# A nanobody against a DUF4826 domain-containing protein

The target was a DUF4826 domain-containing protein from Gammaproteobacteria: MNEAVKMTEEQQQQWIREQYQTATKYLAEKGIVTNSVKTEDSRYLVPLLALWKLTSLEGKSYWVLCGDLPSDHSSAEVATNARDALRHFSLKWQMQAENLLQAKSEEQHDFAQLLIGRAEGLYKLYEDESLWQAK

The starting nanobody, numbered sequentially along its chain, was: DVQLQESGGGLVQAGGSLRLSCAASGSIFNLYLMGWWRQAPGKEREFVARIRKSGITELADSVKGRFTISIDSAENTLALQMNRLKPEDTAVYYCFALDLNKYWGQGTQVTVSS

Predicted starting complex, target first:
């Protein structure tokens, strides 16, 4: 796979649509049926991640993270905007990794290291002021 | 809720080749990564190879240059091409997949005879 090829605007939009489908399927597997998307609150860093604010048929809203990382979700109440939602997932995954490191299994330690790496990546994005400035 | 099915194991002579496949229930392209671990009798399960959704791969040092991991998008499967097999490669090979949960296959036996 050659990721060096720069994506056209059309390719970026197609990637975003694919991530939306991924996010709704992810929620469906958790028993949550998506009714609508809050696109104004959602954020896309193509082709790394998409962070969706989705509302279920029952009226509850969720942050859903997908992309080149594990999919995850949390209640929309954990963060008021996408930037803070990234911080939330970074901390959540760091805590999960700490629990995995308590195991004696090499495979669980290996998973913990993968998760730490992705969590650190989310935190770096959260810290990058240029990504969150208007304009 | 992902179910994984391995195939392609068997008996092969040292120096030979074998291709393992792993099919997942649903689309494997929505998982963060997939890969292979193996376990020889009396030993702990060890990492063999993995591939992320982005296509980035990692192989254990013991198999670099001999094994190749790939995703076959047309068949919705993960593959492990094993070349120049050695008796030390004899093990049960487990397919795994990862989102925030881990999913394991039932395993397939690979036996490399001298």
């Amino acid at each position: 796979m050659n990721e060096a090829v720069k994506m056209t605007e059309e390719q970026q939009q197609q990637w975003i649509r694919e991530q939306y489908q991924t996010a709704t399927k992810y929620l469906a597997e958790k028993g949550i049926v998506t009714n609508s998307v809050k696109t104004e609150d959602s954020r896309y860093l193509v082709p790394l991640l998409a962070l969706w604010k989705l509302t279920s048929l029952e009226g509850k809203s969720y942050w859903v993270l997908c992309g080149d990382l594990p999919s995850d979700h949390s209640s929309a109440e954990v963060a008021t905007n996408a930037r803070d939602a990234l911080r939330h997932f970074s901390l959540k995954w760091q805590m999960q990794a700490e629990n995995l490191l308590q195991a004696k299994s090499e495979e669980q330690h290996d998973f913990a290291q993968l998760l730490i790496g992705r969590a650190e990546g989310l935190y770096k994005l959260y810290e990058d002021e240029s990504l969150w400035q208007a304009k | 809720d992902v179910q994984l099915q391995e195939s392609g194991g068997g008996l092969v002579q040292a120096g030979g080749s074998l291709r393992l496949s792993c099919a997942a229930s649903g689309s494997i392209f929505n998982l963060y990564l997939m890969g292979w671990w193996r376990q020889a009798p009396g030993k702990e399960r060890e990492f063999v190879a993995r591939i992320r959704k982005s296509g980035i791969t990692e192989l254990a040092d013991s198999v670099k240059g001999r094994f190749t991991i790939s995703i076959d998008s047309a068949e919705n499967t993960l593959a492990l091409q094993m070349n120049r097999l050695k008796p030390e490669d004899t093990a049960v090979y487990y397919c795994f997949a990862l989102d925030l949960n881990k999913y394991w296959g039932q395993g397939t036996q690979v036996t490399v005879s001298s």

All structures and binding effects described here are computed estimates that only experiments could confirm.

## CDR1 and its neighbors on the target

The first mutant swapped Y to S at position 32 and scored far below the starting design, which remained the template. The tyrosine had rested against the target's loop residues D68, L69 and P70 and against R118 on a helix. With serine, the complex could not be modelled reliably, perhaps because so short a side chain could not span that surface.

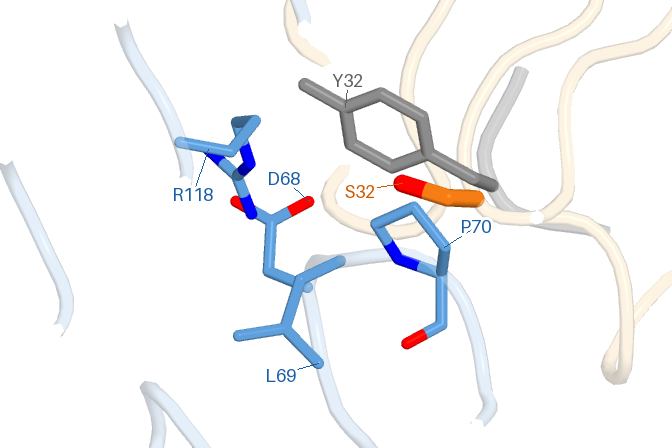
Y to S at position 32 beside target D68, L69, P70 and R118, with the old side chain gray, the new one orange and the target's residues blue. Only one of the repeated predictions is pictured each time, with dashes for its possible hydrogen bonds; a bond that most other predictions lack is treated as absent in the text.

With N to D at position 30, predicted affinity rose. The asparagine had only grazed the target's T22, K25 and S71, whereas aspartate lay against K25 and formed a salt bridge with it. Adding a negative charge beside a lysine probably explained the gain, and this mutant became the template.

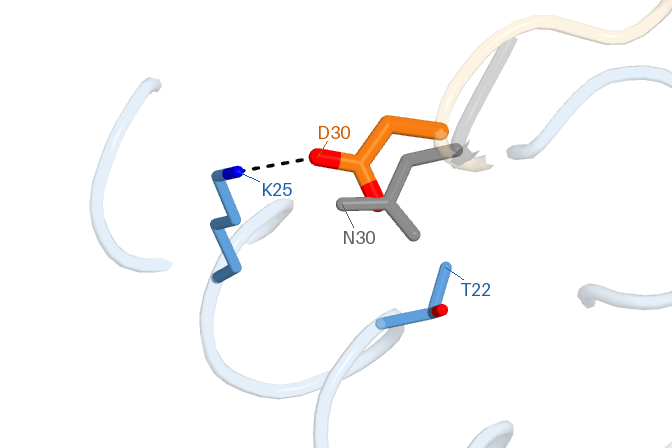
N to D at position 30, with target T22 and K25.

## CDR3 beside the target's P70

Swapping D to M at position 99 made the modelled interface deteriorate sharply. The aspartate had made only slight contact with the target's P70 and F111, yet methionine left no dependable binding arrangement. There may have been too little room for a longer side chain.

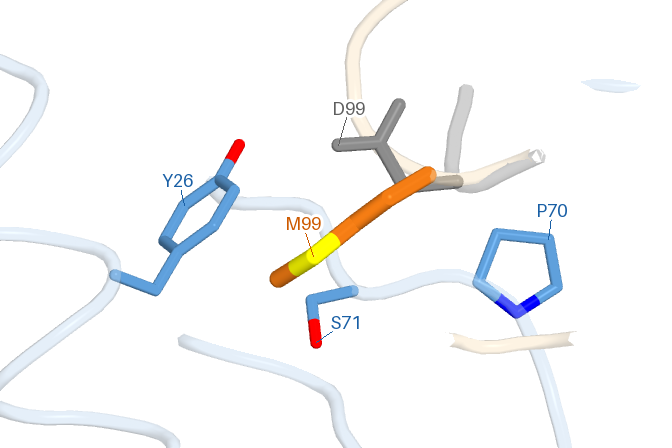
D to M at position 99, overlaid on the earlier pose, with target Y26, P70 and S71.

The mutant with D to G at position 99 outperformed the template in silico by a wide margin. Glycine itself merely brushed the target's P70, and the main changes appeared in CDR1: the binder's F29 settled against the target's T22, K25 and Y26, while the binder's D30 lost its salt bridge to K25. Removing the side chain may have freed space or let CDR3 bend differently, seating the whole binder better. The new template carried both D30 and G99.

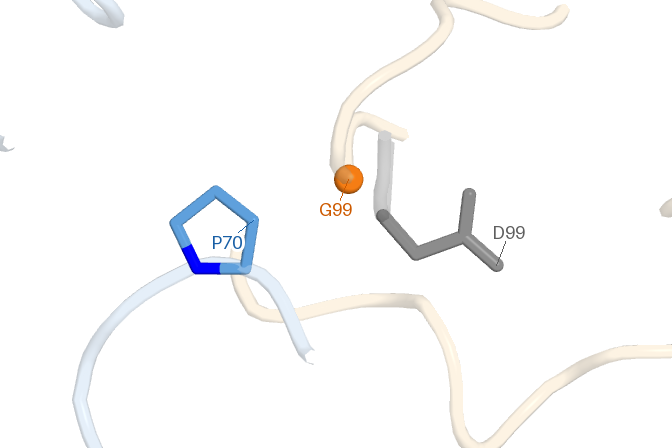
D to G at position 99, with target P70.

## CDR1 between helix and loop

After a swap of D to W at position 30, predicted affinity fell steeply. In this template, the binder's D30 lay against the target's Y26 and formed a salt bridge with the target's K30, despite the like charge of nearby E29. Tryptophan touched Y26 and E29 and kept a backbone hydrogen bond to S71, but could not supply the salt bridge. Elsewhere, the binder's S27 and Y32 gained hydrogen bonds, while its F29 and L100 lost backbone hydrogen bonds and its L98 left the target's L114. The lost charge pairing and these disturbances apparently outweighed the gains.

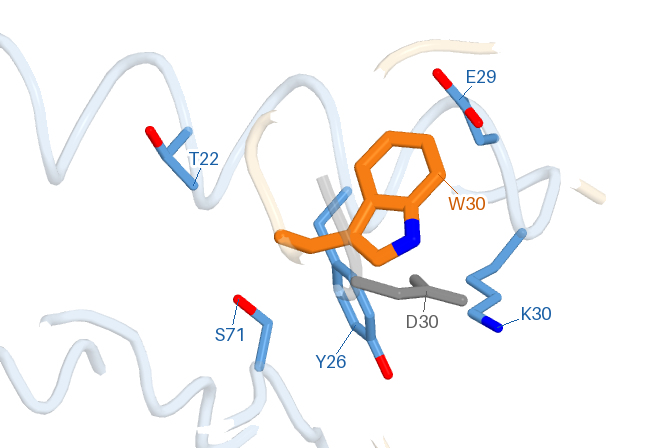
D to W at position 30, with target T22, Y26, E29, K30 and S71.

The Y to R swap at position 32 scored far below the template. Tyrosine's contacts with the target's D68, L69, P70 and R118 gave way to an unresolved pose. Although arginine could in principle pair with D68, it lacks the aromatic ring and might have been repelled by R118.

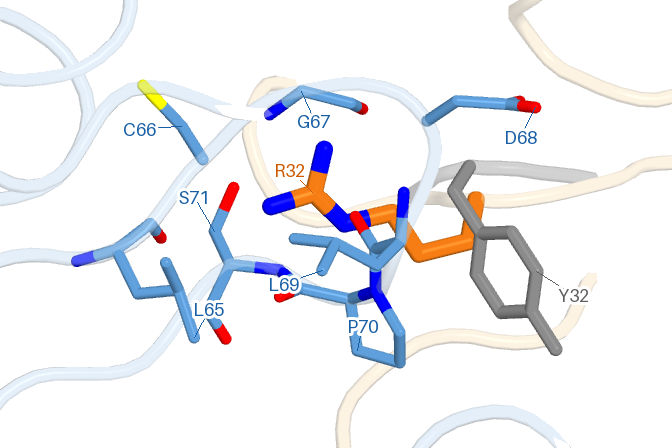
Y to R at position 32, overlaid on the earlier pose, with target residues L65 through S71.

A mutant with Y to I at position 32 was expected to be a much weaker binder. It too could not be placed with confidence. Hydrophobicity alone therefore seemed insufficient, since a short, branched side chain offers neither the reach nor the flat face of tyrosine.

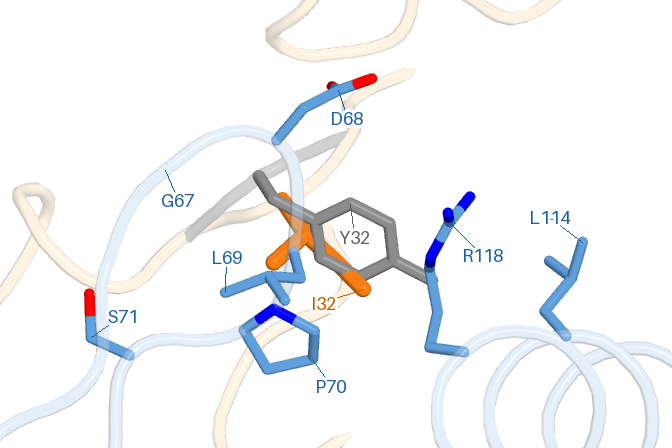
Y to I at position 32, overlaid on the earlier pose, with target G67 through S71, L114 and R118.

Changing F to L at position 29 underperformed badly in silico. Phenylalanine had covered the target's T22, K25, Y26 and E29, but of these leucine retained only K25, along with the backbone hydrogen bond to S71. The binder's neighboring D30 also lost its contact with Y26 and its backbone bond to S71, suggesting that this stretch of CDR1 had loosened from the helix.

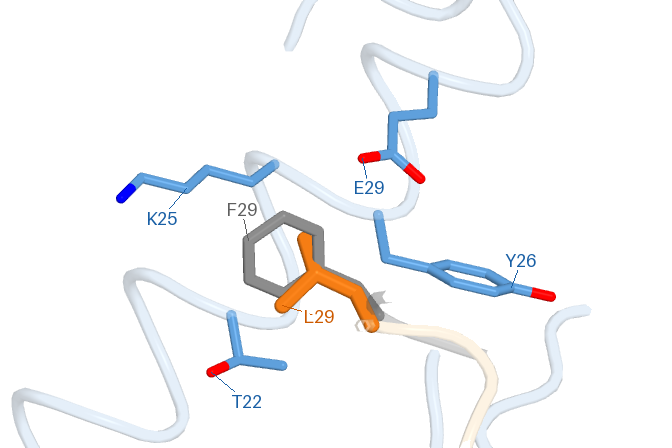
F to L at position 29, with target T22, K25, Y26 and E29.

## Side chains of CDR3 and CDR1

With L to Y at position 100, the modelled interface deteriorated severely. Leucine had nestled among the target's P70, D72 and W93, its backbone hydrogen-bonded to Q96. Tyrosine yielded no trustworthy pose, possibly because its longer, rigid side chain did not fit that space.

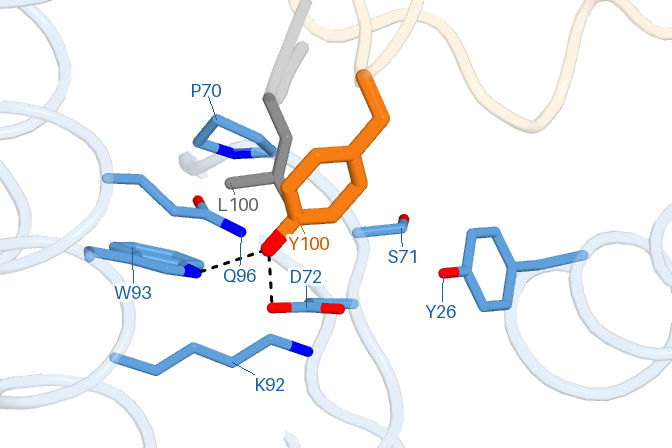
L to Y at position 100, with nearby target residues including P70, D72, W93 and Q96.

The swap of F to N at position 29 left predicted affinity about the same, and the template kept phenylalanine. Asparagine gave up contact with the target's K25 but still met T22, Y26 and E29, kept the backbone bond to S71 and added a hydrogen bond to E29. An aromatic ring was thus not essential. What seemed to matter was staying engaged along the helix, which asparagine managed and leucine did not.

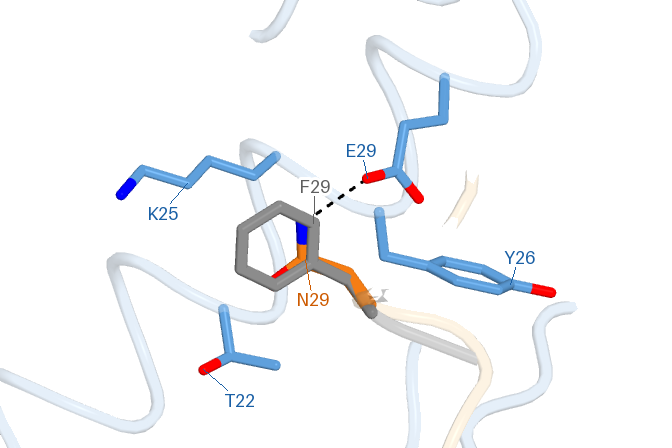
F to N at position 29, with target T22, K25, Y26 and E29.

The mutant with K to Q at position 102 scored far below the template. Lysine had lain along the target's Q108 and F111, and the glutamine version found no convincing pose. Lysine's longer hydrocarbon stretch or its charge may have mattered, although it had formed no salt bridge.

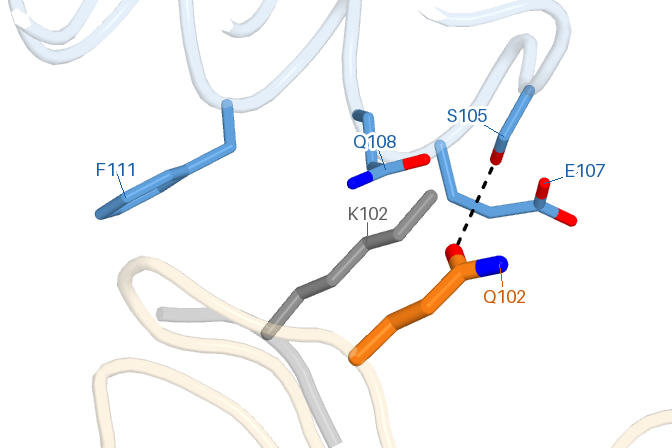
K to Q at position 102, with target S105, E107, Q108 and F111.

## CDR2 and CDR3 around the target's loop

Predicted affinity dropped sharply with S to N at position 54. Serine had sat against the target's D68 and hydrogen-bonded to it, whereas the asparagine mutant could not be positioned reliably. Asparagine can also donate hydrogen bonds, so the difficulty was probably its size or geometry.

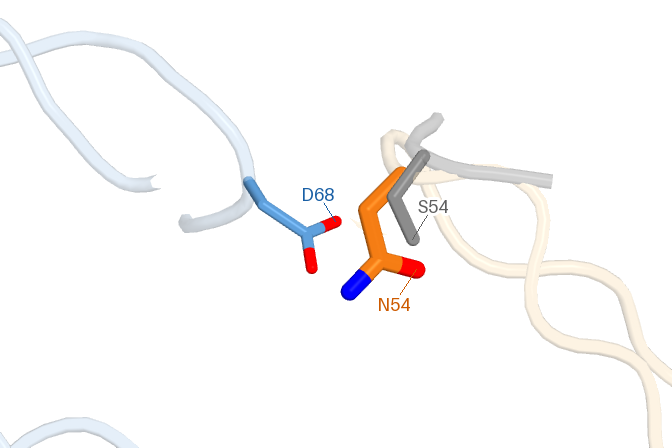
S to N at position 54, overlaid on the earlier pose, with target D68.

Swapping L to R at position 100 gave what was expected to be a far weaker binder. No credible pose replaced leucine's fit against the target's P70, D72 and W93, even though D72 offered an opposite charge. Together with the tyrosine mutant, this suggested a site suited to a compact, nonpolar side chain.

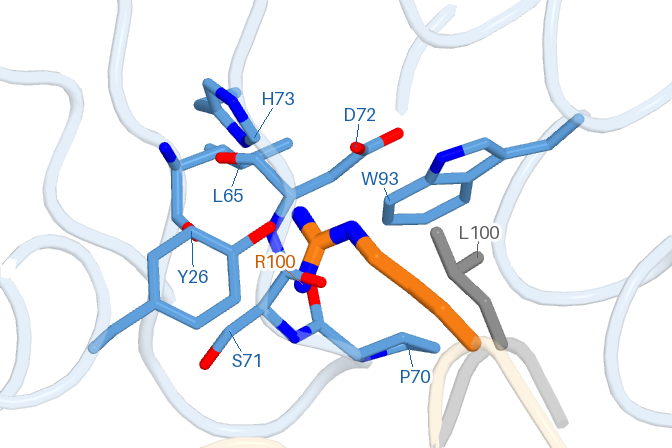
L to R at position 100, overlaid on the earlier pose, with target residues including P70, D72 and W93.

The K to S swap at position 102 greatly underperformed the template in silico. Serine lost lysine's contact with the target's F111 and scarcely reached Q108, and the binder shifted. Its D30 gained contact with the target's P70 and hydrogen bonds to S71, but its F29 lost T22, E29 and the backbone bond to S71. The lysine may therefore have helped orient the entire nanobody.

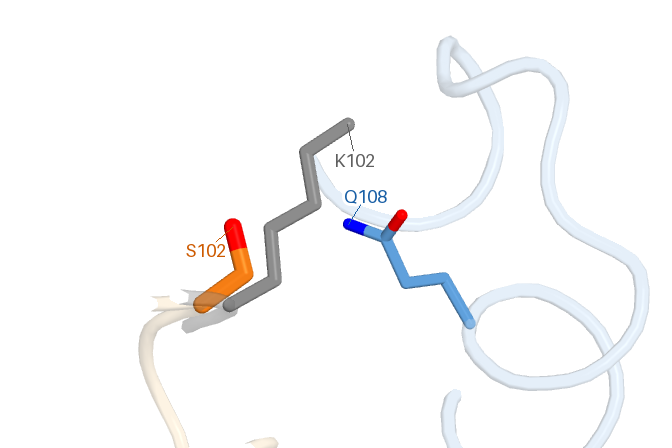
K to S at position 102, with the old binder laid onto the new pose and target Q108 drawn.

With G to S at position 99, the modelled interface deteriorated markedly. Serine added only a faint touch on the target's F111 to glycine's slight contact with P70. Meanwhile, the binder's F29 lost the target's T22, both F29 and D30 lost their backbone bonds to S71, and the binder's E44 approached the like-charged target E106. Even a small side chain here seemed to undo some of the seating that glycine allowed.

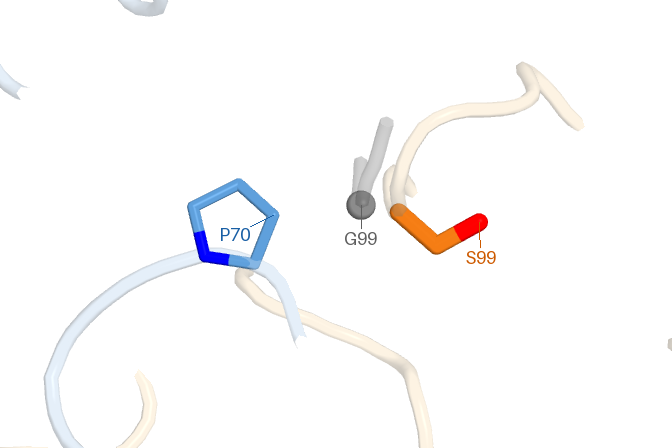
G to S at position 99, with target P70.

## CDR2 and CDR1 near the target's G67 and D68

A swap of K to H at position 53 scored far below the template. Lysine had hydrogen-bonded to the backbone of the target's G67, and histidine left the pose uncertain. The shorter, stiffer side chain may have been unable to reach that backbone.

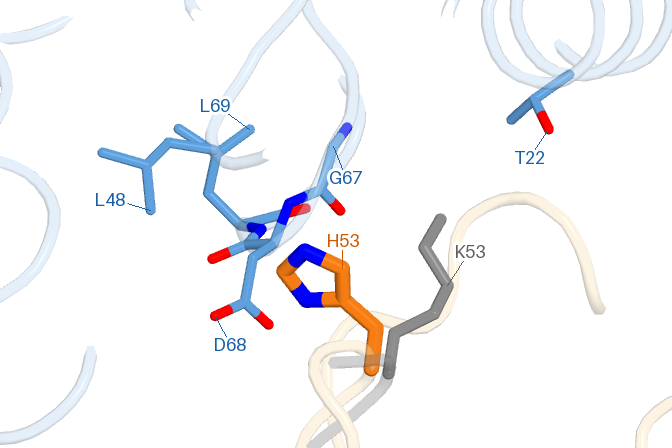
K to H at position 53, overlaid on the earlier pose, with target T22, L48, G67, D68 and L69.

For Y to G at position 32, predicted affinity fell a long way. Glycine left no side chain to meet the target's D68, L69, P70 and R118, and no reliable complex emerged. Like the other swaps here, it pointed to a need for tyrosine's broad ring.

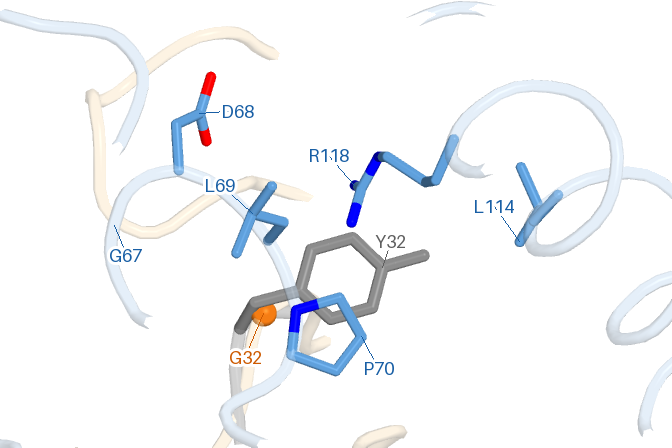
Y to G at position 32, with target G67 through P70, L114 and R118.

## What this target wants

The best design combined N to D at position 30 with D to G at position 99. It scored far above the start, with a moderately confident predicted interface: DVQLQESGGGLVQAGGSLRLSCAASGSIFDLYLMGWWRQAPGKEREFVARIRKSGITELADSVKGRFTISIDSAENTLALQMNRLKPEDTAVYYCFALGLNKYWGQGTQVTVSS

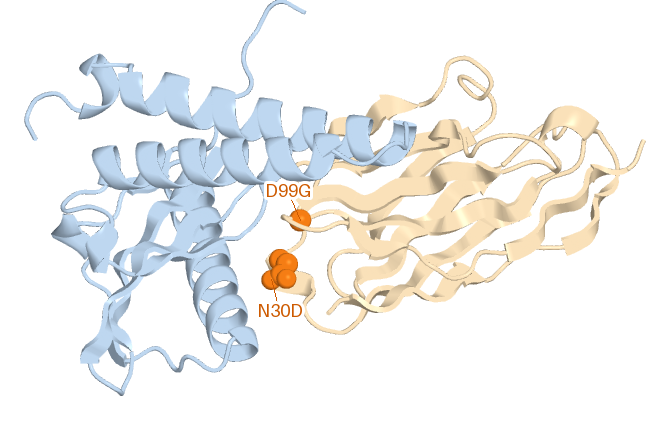
The final complex, with the target pale blue, the binder pale orange and the side chains that differ from the start as orange spheres.

The predictions favored a binder that surrounded the target's G67 to S71 loop. Tyrosine was preferred at binder position 32, though no other aromatic residue was tried. A long lysine at 53 reached the loop's backbone, and a small serine at 54 bonded to D68. Against the helix bearing the target's Y26, position 29 accepted phenylalanine or asparagine, and position 30 favored aspartate paired with a target lysine.

In CDR3, the predictions favored glycine at 99, compact leucine at 100 beside the target's W93, and lysine at 102 along Q108 and F111. The binder's W37, F96, L98 and W104 also met the helix bearing F111, while its R50 and R52 formed salt bridges with the target's D110 and D68, but none of these was varied.

The modelled results argued against giving up the ring at 32, adding a side chain at 99, enlarging 30, 54 or 100, shortening 53 or 102, or placing leucine at 29.